# Recognition of a Rhizobium response regulator by an antibody Fv

The target was a response regulator transcription factor from Rhizobium, possibly a single domain of it. Its site combined helical surfaces, the loop between them and residues near the N-terminus. All structures and outcomes described here came from prediction, not experiment.

Target sequence: MQDTTIHITPREKEVLQLQCEGKTAAEMSTILSLSAHTVRTYQARIKEKAGVYKDTALVAFAFRHGWVE

Starting antibody: VH: QVQLVQSGAEVKKPGSSVKVSCKASGGSSSVSIVSWVRQAPGQGLEWMGWINTLVGETNYAQKFQGRVIITADESSNTAYMELNSLKSEDTAVYYCAKLNFKFTFSDSPNSDRYFDIWGQGTMVTVSS VL: DIVLTQTPLSLPVSLGDQASISCRSSQSLVDLNGDTQLHWYLQKPGQSPKLLIYKVSNRFSGVPDRFSGSGSGTDFTLKISRVEAEDLGVYFCSQARYTPTLTFGAGTKLELK

Predicted complex (target, then binder):
């Protein structure tokens, strides 16, 4: 059971939530006080954790897996 | 204990199509990446593509783009690989395998991306 | 495209020998998390491939300690300290650094002299 758990960090969840609300990387950068590079790094890490390649697949995964509502 | 059970061997004519199934049984119905890998007689392993079964996203090896269709039916825990326009060179054993895709918390480096469970293989023979 | 080159392609041995298999990648396999996504699989005659070593040097569950992996970035080695009959088969290295693409080496057949 423990071996199948996929966790995202609180910061990753903040980025993911804003992405699922349709925010751009620039908007997220402003809202979270992060560089655009850092936002894109979080997005890449979340995609790797979810085993998806495309941003639209990440959004679908986030809702279906229950990372966001 | 998760097991991957594949459909039986098939004999096909050139130009036809084949669809191989891969059913996951045992364990929980968690998110998985199901990959398809083939092996021609006496040859090595050749990755064909994969599907994320939760969202249906597929990714195909360039060589098979346009000929392979990978799908999944979440309700039956079954993935499928369809290969079209078969040629004699497509004679091979076709395997499905589960890609273990897991990251641990934080910025610490720890990620898993390897095939930990394999199906028994499905022989597909293409002959005239 | 990333290429994995295995040497040798055939490795004849006597039981009890030490065996060494090389895998070279055309590009670094170190990912953004600092993990090196190079894995080894064993396919015994008539069987499906099975995971042997993941991320360069980690033995998968149930793999005997006579198997060890080493390497860095682009050059990797699998060693068997004392070959047993059950170790015969084909060994493949594989990369998962450059997703979505996954790649296998051509394989090394470990066989009796």
């Amino acid at each position: 059971m423990q071996d199948t758990t996929i966790h995202i960090t609180p910061r990753e969840k903040e980025v993911l939530q804003l992405q699922c609300e349709g925010k751009t990387a620039a908007e997220m950068s402003t809202i979270l006080s992060l560089s655009a590079h850092t936002v894109r790094t979080y997005q890449a890490r979340i995609k790797e954790k979810a085993g998806v390649y495309k941003d639209t697949a990440l959004v679908a995964f986030a809702f279906r897996h229950g990372w966001v509502e | 204990q998760v097991q991957l059970v594949q459909s039986g061997a098939e004999v096909k004519k050139p130009g036809s199509s084949v669809k191989v199934s891969c059913k996951a049984s045992g364990g929980s119905s968690s998110v998985s990446i199901v990959s398809w890998v083939r092996q021609a007689p006496g040859q090595g392993l050749e990755w064909m593509g994969w599907i994320n079964t939760l969202v249906g996203e597929t990714n195909y090896a360039q060589k098979f783009q346009g000929r392979v269709i990978i799908t999944a039916d979440e309700s039956s825990n079954t993935a499928y690989m369809e290969l079209n326009s078969l040629k004699s060179e497509d004679t091979a054993v076709y395997y499905c395998a589960k890609l273990n895709f897991k990251f641990t918390f934080s910025d610490s480096p720890n990620s898993d991306r390897y095939f930990d469970i394999w199906g028994q293989g499905t022989m597909v023979t293409v002959s005239s | 495209d990333i290429v994995l080159t295995q040497t040798p392609l055939s490795l004849p041995v006597s039981l009890g020998d030490q065996a060494s298999i090389s895998c070279r990648s055309s590009q670094s396999l170190v990912d953004l998390n600092g993990d090196t996504q190079l894995h080894w699989y064993l396919q015994k005659p008539g069987q499906s491939p099975k995971l042997l070593i993941y991320k360069v040097s980690n033995r998968f569950s149930g793999v005997p300690d006579r198997f060890s992996g080493s390497g860095s970035g682009t050059d990797f080695t699998l060693k068997i300290s004392r070959v047993e009959a059950e170790d015969l088969g084909v060994y493949f290295c594989s990369q998962a650094r450059y997703t979505p693409t996954l790649t296998f080496g051509a394989g090394t057949k470990l066989e009796l002299k």

Antibody residues are marked HC (heavy chain) or LC (light chain), and unmarked residues belong to the target. Numbering runs sequentially along each chain.

Initially, the antibody's CDR-H2 loop covered Phe61 and hydrogen-bonded to the backbone around Gly51. CDR-H3 reached Asp3, Thr9, Glu48 and Lys49, while LC Pro100 lay against Tyr53.

## Trial 1: LC Leu32Tyr

LC Leu32Tyr made no appreciable difference in silico and was not kept. In CDR-L1, leucine had only grazed Glu48, whereas the larger tyrosine packed against Arg45 and Glu48 without evident benefit.

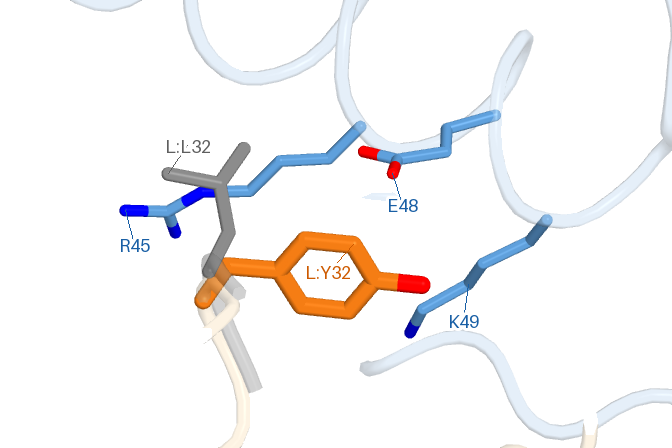
LC Leu32Tyr near Arg45, Glu48 and Lys49, with the old side chain (gray) overlaid on the new pose, the new one orange and target residues blue. These views use one predicted model apiece and draw its polar contacts as dashes; a bond that most other predictions lack is treated as absent in the text.

## Trial 2: HC Phe105Ala

HC Phe105Ala was predicted to be harmless, but was not adopted. This CDR-H3 ring had rested on Thr9, while alanine merely brushed Tyr53's distant neighbor in the site, His7. New contacts from HC Trp50 and LC Thr99 to Tyr53 may have offset the loss.

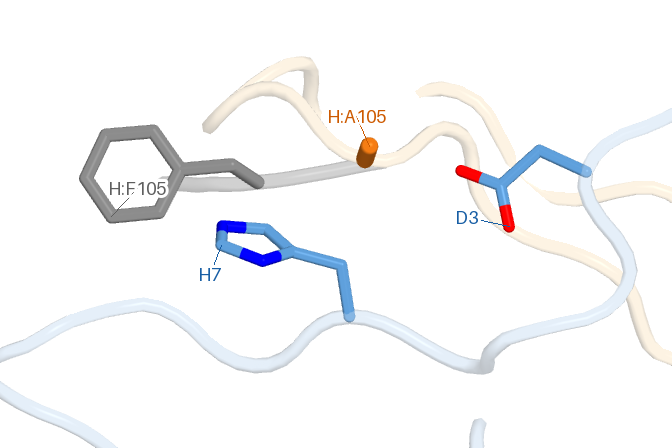
HC Phe105Ala beside Asp3 and His7, with the old binder overlaid on the new pose.

## Trial 3: HC Ile33Tyr, Phe101Val and Phe105Glu

Together, HC Ile33Tyr, Phe101Val and Phe105Glu underperformed in silico and were dropped. HC Ile33 in CDR-H1 and HC Phe101 in CDR-H3 had covered Gly51, and HC Phe105 had met Thr9. No reliable pose emerged. Changing side-chain sizes around the glycine may have spoiled a close fit, but no replacement could be singled out.

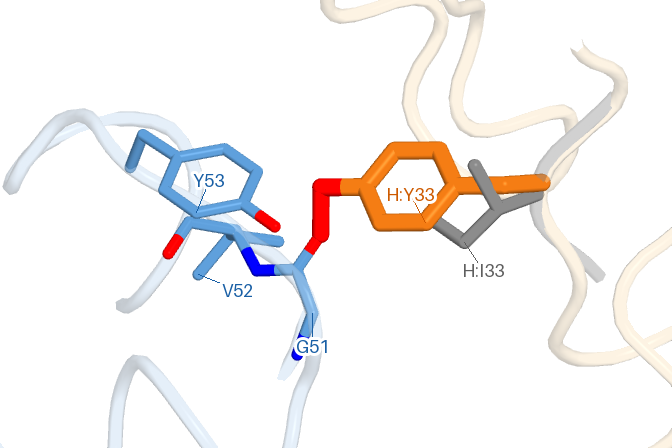
HC Ile33Tyr with Gly51, Val52 and Tyr53.

## Trial 4: HC Phe103Thr

With HC Phe103Thr, the modelled interaction stayed about level, and the working design stood. Aromatic packing on Lys49 gave way to glancing contacts with Thr5, Ile6, His7 and Lys49, while HC Gln1 reached Met1. The ring appeared dispensable in this pose.

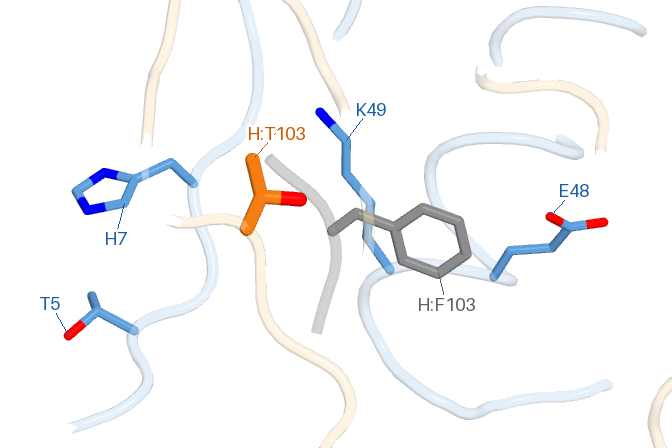
HC Phe103Thr with Thr5, His7, Glu48 and Lys49.

## Trial 5: HC Arg113His

The calculation neither favored nor disfavored HC Arg113His, which was set aside. A CDR-H3 salt bridge to Glu48 disappeared, but histidine packed against that residue and hydrogen-bonded to its backbone, plausibly an even exchange.

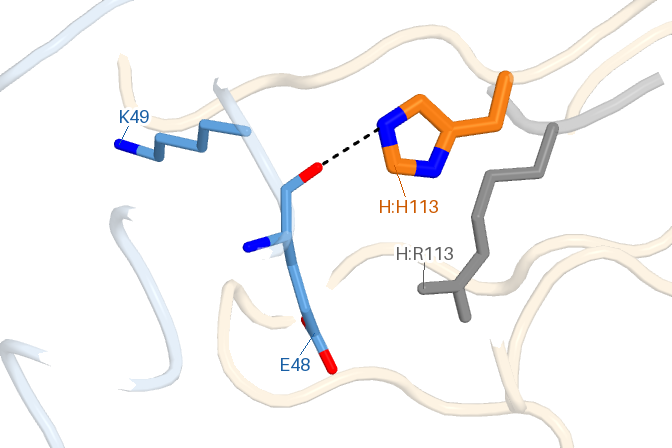
HC Arg113His beside Glu48 and Lys49.

## Trial 6: HC Val31Ala

HC Val31Ala was predicted to be neutral and was not carried forward. Alanine preserved the CDR-H1 contact with Phe61, suggesting that a methyl group sufficed. LC Asn33 also gained a hydrogen bond to Arg45.

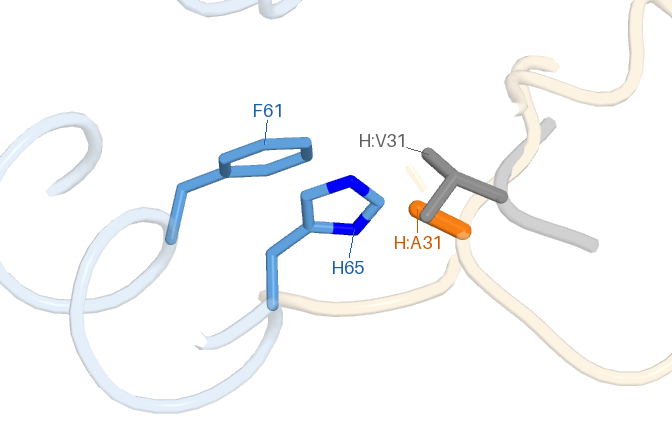
HC Val31Ala beside Phe61 and His65.

## Trial 7: HC Arg113Pro

HC Arg113Pro outperformed the starting antibody in silico and became the working design. The position exchanged its Glu48 salt bridge for a hydrogen bond from its backbone to Thr4. HC Asn100 paired backbones with Thr4, HC Val2 met Met1, and HC Phe103 left Lys49 and gained Ile8. Proline restricts backbone geometry and may have steered CDR-H3 toward the target's N-terminal strand.

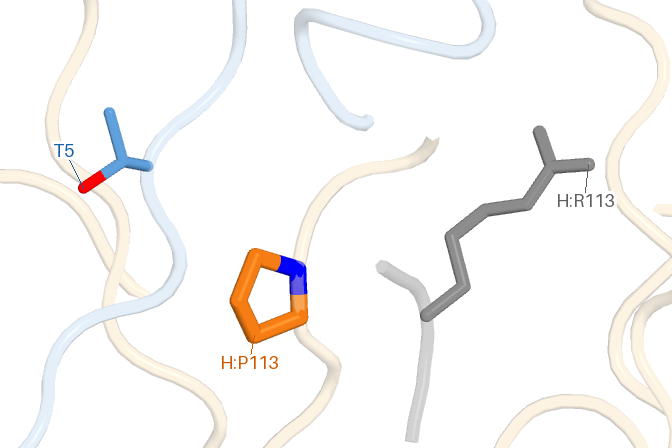
HC Arg113Pro near Thr5, with the old binder overlaid on the new pose.

## Trial 8: HC Phe103Leu, Ser106Ala and Pro113Leu

The calculation strongly disfavored the combination of HC Phe103Leu, Ser106Ala and Pro113Leu, which was discarded. HC Phe103 had been nestled among Ile6, Ile8, Ala50, Phe61, His65 and Trp67. HC Ser106 had hydrogen-bonded to His7 and Ile8, and HC Pro113 to Thr4. The variant could not be placed with confidence, perhaps because an aromatic anchor, a hydroxyl and a backbone restraint vanished together.

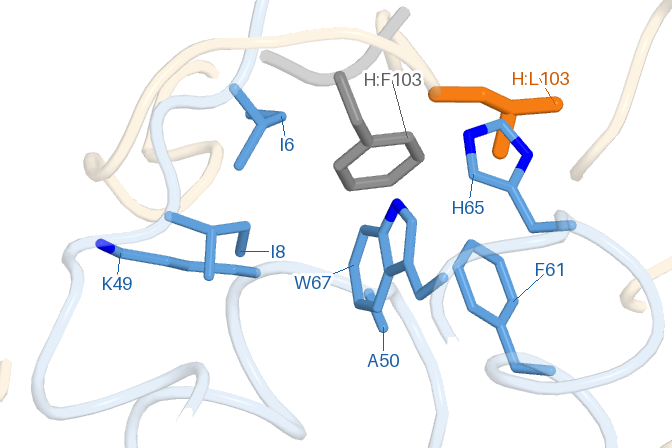
HC Phe103Leu overlaid on the earlier pose, among residues including Ile6, Ile8, Phe61 and Trp67.

## Trial 9: HC Asp116Tyr

HC Asp116Tyr was predicted to be very harmful and was rejected. The CDR-H3 aspartate had made no lasting contact with the target, yet the variant lacked a dependable pose. Direct contacts did not explain this.

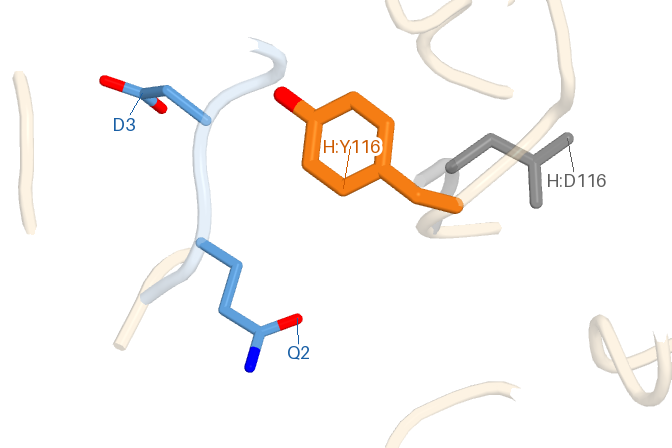
HC Asp116Tyr overlaid on the earlier pose, near Gln2 and Asp3.

## Trial 10: HC Tyr114Arg

The HC Tyr114Arg variant was predicted to bind more tightly and became the working design, retaining HC Pro113. Both side chains only skimmed Thr4. Elsewhere in CDR-H3, HC Phe101 gained packing on Ile6, HC Lys102 on Thr5 and HC Phe103 on Lys49, so the benefit probably came through the seating of the loop.

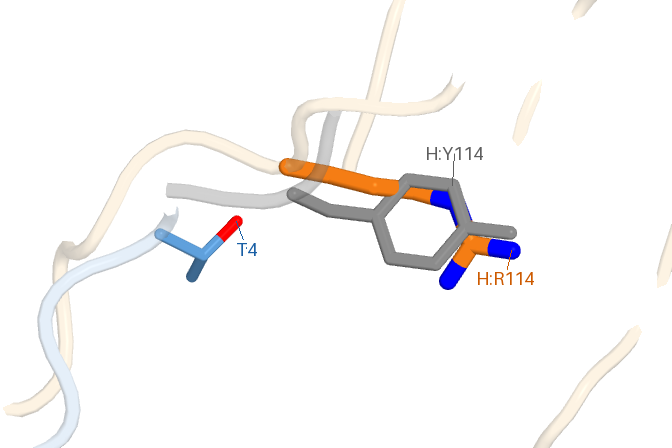
HC Tyr114Arg beside Thr4.

## Trial 11: LC Pro100Thr

With LC Pro100Thr, the modelled interaction became much weaker, so proline stayed. Its ring had held CDR-L3 against Tyr53, and the threonine variant yielded no trustworthy pose. Proline packs well on aromatic faces and stiffens loops, and either property may have mattered.

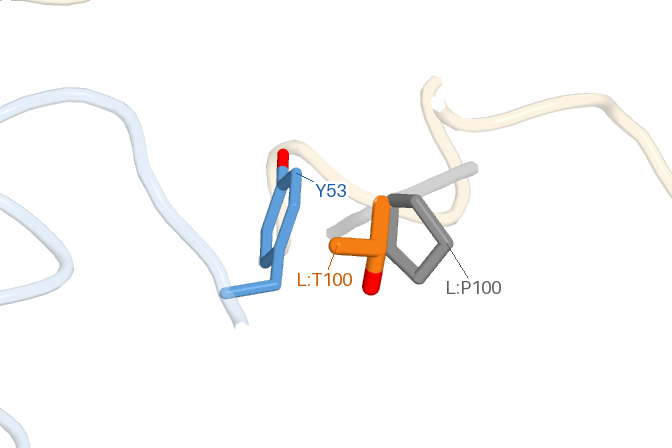
LC Pro100Thr overlaid on the earlier pose, beside Tyr53.

## Trial 12: HC Ser29Leu, Thr58Val and Ser106Tyr

HC Ser29Leu, Thr58Val and Ser106Tyr jointly underperformed in silico and were not kept. The first two, in CDR-H1 and CDR-H2, lost faint contacts with Asp3 and Lys54, respectively. The third lost a hydrogen bond to His7 and backbone pairing with Ile8. The pose shifted, and despite new packing on Thr4 and Phe61, HC Glu57 lost its Lys54 salt bridge and HC Asn100 its Thr4 pairing. Tyrosine may have fitted poorly beside the strand, although it was not tested alone.

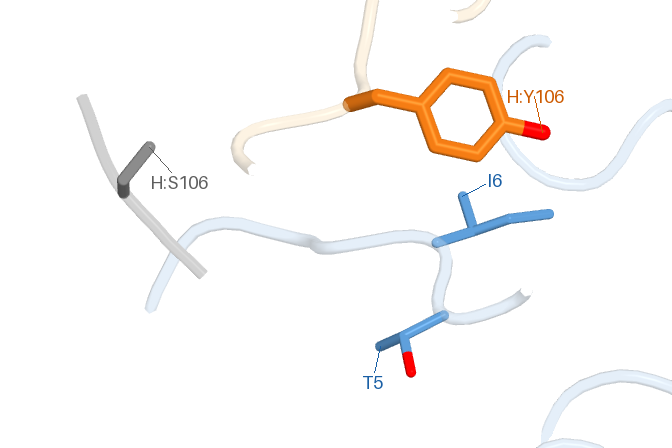
HC Ser106Tyr near Thr5 and Ile6, with the old binder overlaid on the new pose.

## Trial 13: HC Asp116Tyr

HC Asp116Tyr, now alongside HC Arg114, was disfavored by the calculation and again dropped. Neither residue engaged the target consistently, but HC Phe115 lost packing on Gln2 and Asp3, and HC Glu57 lost its Lys54 salt bridge. The two trials suggested that aspartate supported the loop's conformation.

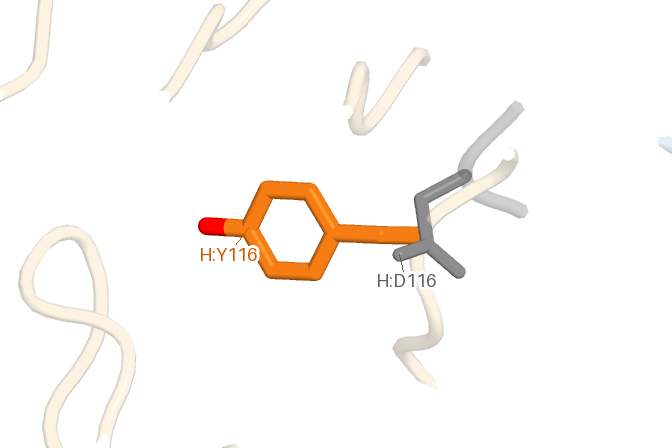
HC Asp116Tyr, with no target residue near enough to draw.

## Trial 14: HC Ile33Arg, HC Phe115Thr and LC Asp31Arg

The variant carrying HC Ile33Arg, HC Phe115Thr and LC Asp31Arg was predicted to bind far more weakly and was discarded. HC Ile33 had covered Gly51, while HC Phe115 had lain along Met1, Gln2 and Asp3, its backbone bonded to Thr4. LC Asp31 had sat near the like-charged Glu48. No convincing pose remained, so any relief of that repulsion was presumably outweighed, though the cause was not isolated.

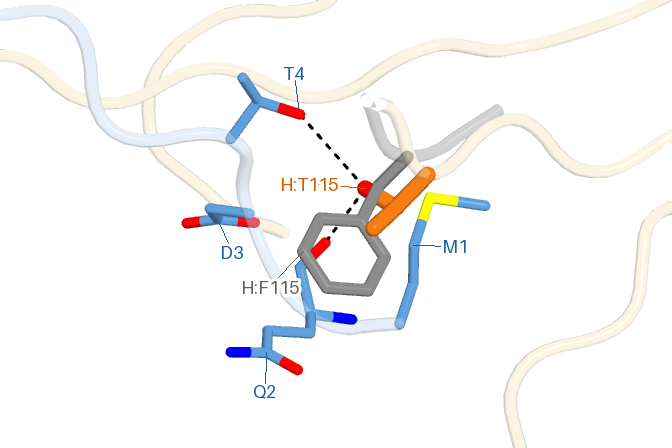
HC Phe115Thr with Met1, Gln2, Asp3 and Thr4.

## Trial 15: HC Leu99Asn, Pro109Ser and Pro113Arg

With HC Leu99Asn, Pro109Ser and Pro113Arg, the modelled interaction grew stronger, and all three CDR-H3 replacements entered the working design. HC Asn99, like leucine, hardly touched Thr4. HC Ser109 hydrogen-bonded to Lys49, whereas proline had grazed His7. The restored HC Arg113 traded the Thr4 bond for hydrogen bonds to the backbone of Glu48 and Lys49.

HC Ser30 also bonded to Asp3, and HC Ser108 took over the His7 hydrogen bond from HC Ser106, although some packing on Thr5 and Lys54 was lost. Arginine's new role suggested that its value depended on the surrounding loop.

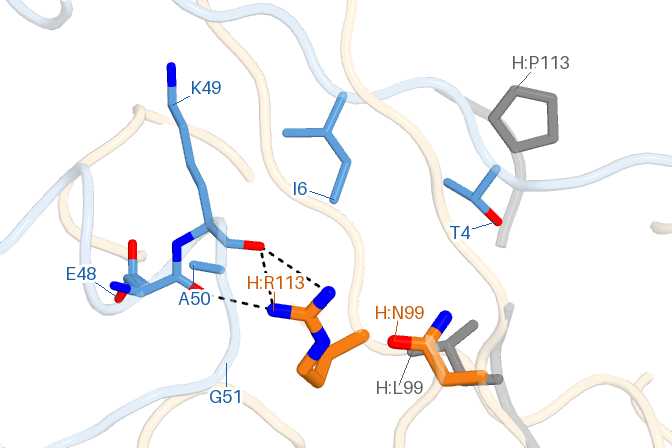
HC Pro113Arg and Leu99Asn near Thr4, Ile6 and Glu48 to Gly51, with the old binder overlaid on the new pose.

## Trial 16: HC Ser106Ile, HC Ser108Gly and LC Pro100Lys

In combination, HC Ser106Ile, HC Ser108Gly and LC Pro100Lys were predicted to be very harmful and were rejected. Isoleucine preserved the His7 packing and Ile8 pairing, and lysine still met Tyr53, but glycine lost the hydrogen bond to His7. Amid other contact changes, HC Trp50 left Tyr53 and HC Phe101 left Ala50. Removing LC Pro100 was a plausible contributor, given trial 11, but was not separable here.

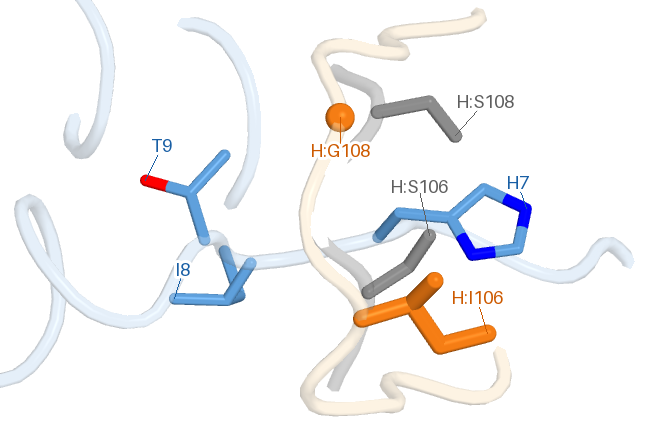
HC Ser106Ile and Ser108Gly with His7, Ile8 and Thr9.

## The resulting design

The best design came from trial 15 and greatly outperformed the starting antibody in silico, with moderate confidence in its predicted interface. Its net replacements, HC Leu99Asn, Pro109Ser and Tyr114Arg, all lay in CDR-H3.

Final antibody: VH: QVQLVQSGAEVKKPGSSVKVSCKASGGSSSVSIVSWVRQAPGQGLEWMGWINTLVGETNYAQKFQGRVIITADESSNTAYMELNSLKSEDTAVYYCAKNNFKFTFSDSSNSDRRFDIWGQGTMVTVSS VL: DIVLTQTPLSLPVSLGDQASISCRSSQSLVDLNGDTQLHWYLQKPGQSPKLLIYKVSNRFSGVPDRFSGSGSGTDFTLKISRVEAEDLGVYFCSQARYTPTLTFGAGTKLELK

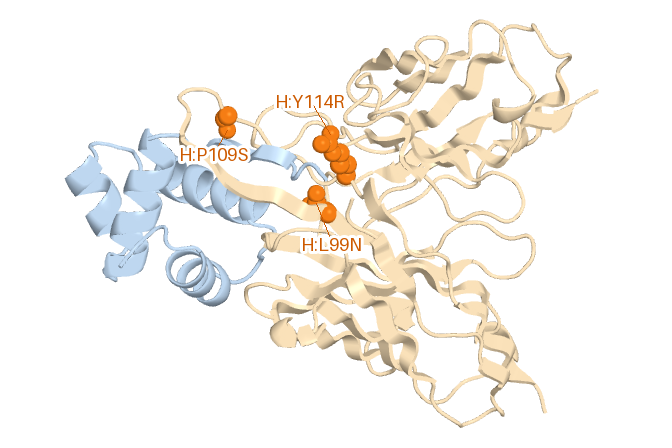
The whole final complex, with the target pale blue, the binder pale orange and side chains differing from the start as orange spheres.

## What the target asked of a binder

The predictions favored a CDR-H3 running along the target's N-terminal strand, with HC Asn100, Lys102, Thr104 and Ser106 pairing with the backbone of Thr4, Ile6 and Ile8. An aromatic HC Phe103 occupied the largely hydrophobic patch around Phe61 and Trp67, and HC Phe105 met Ile8, Lys13 and Trp67. Either ring had been dispensable early on, but neither was retested alone in this arrangement. Small hydroxyl side chains at HC 108 and 109 suited His7 and Lys49, while arginines at HC 113 and 114 supplied further hydrogen bonds.

Elsewhere, the favored design kept nonpolar HC Leu54 and Val55 on Phe61, polar HC Asn52 and Glu57 on the backbone around Gly51, and LC Pro100 on Tyr53. Those CDR-H2 residues were never varied.

The calculations argued against replacing LC Pro100 or placing tyrosine at HC 116. Less certainly, since only combinations were tested, they discouraged larger side chains at HC 33 and 106. Overall, they appeared to reward a well-seated loop more than added bulk at any one contact.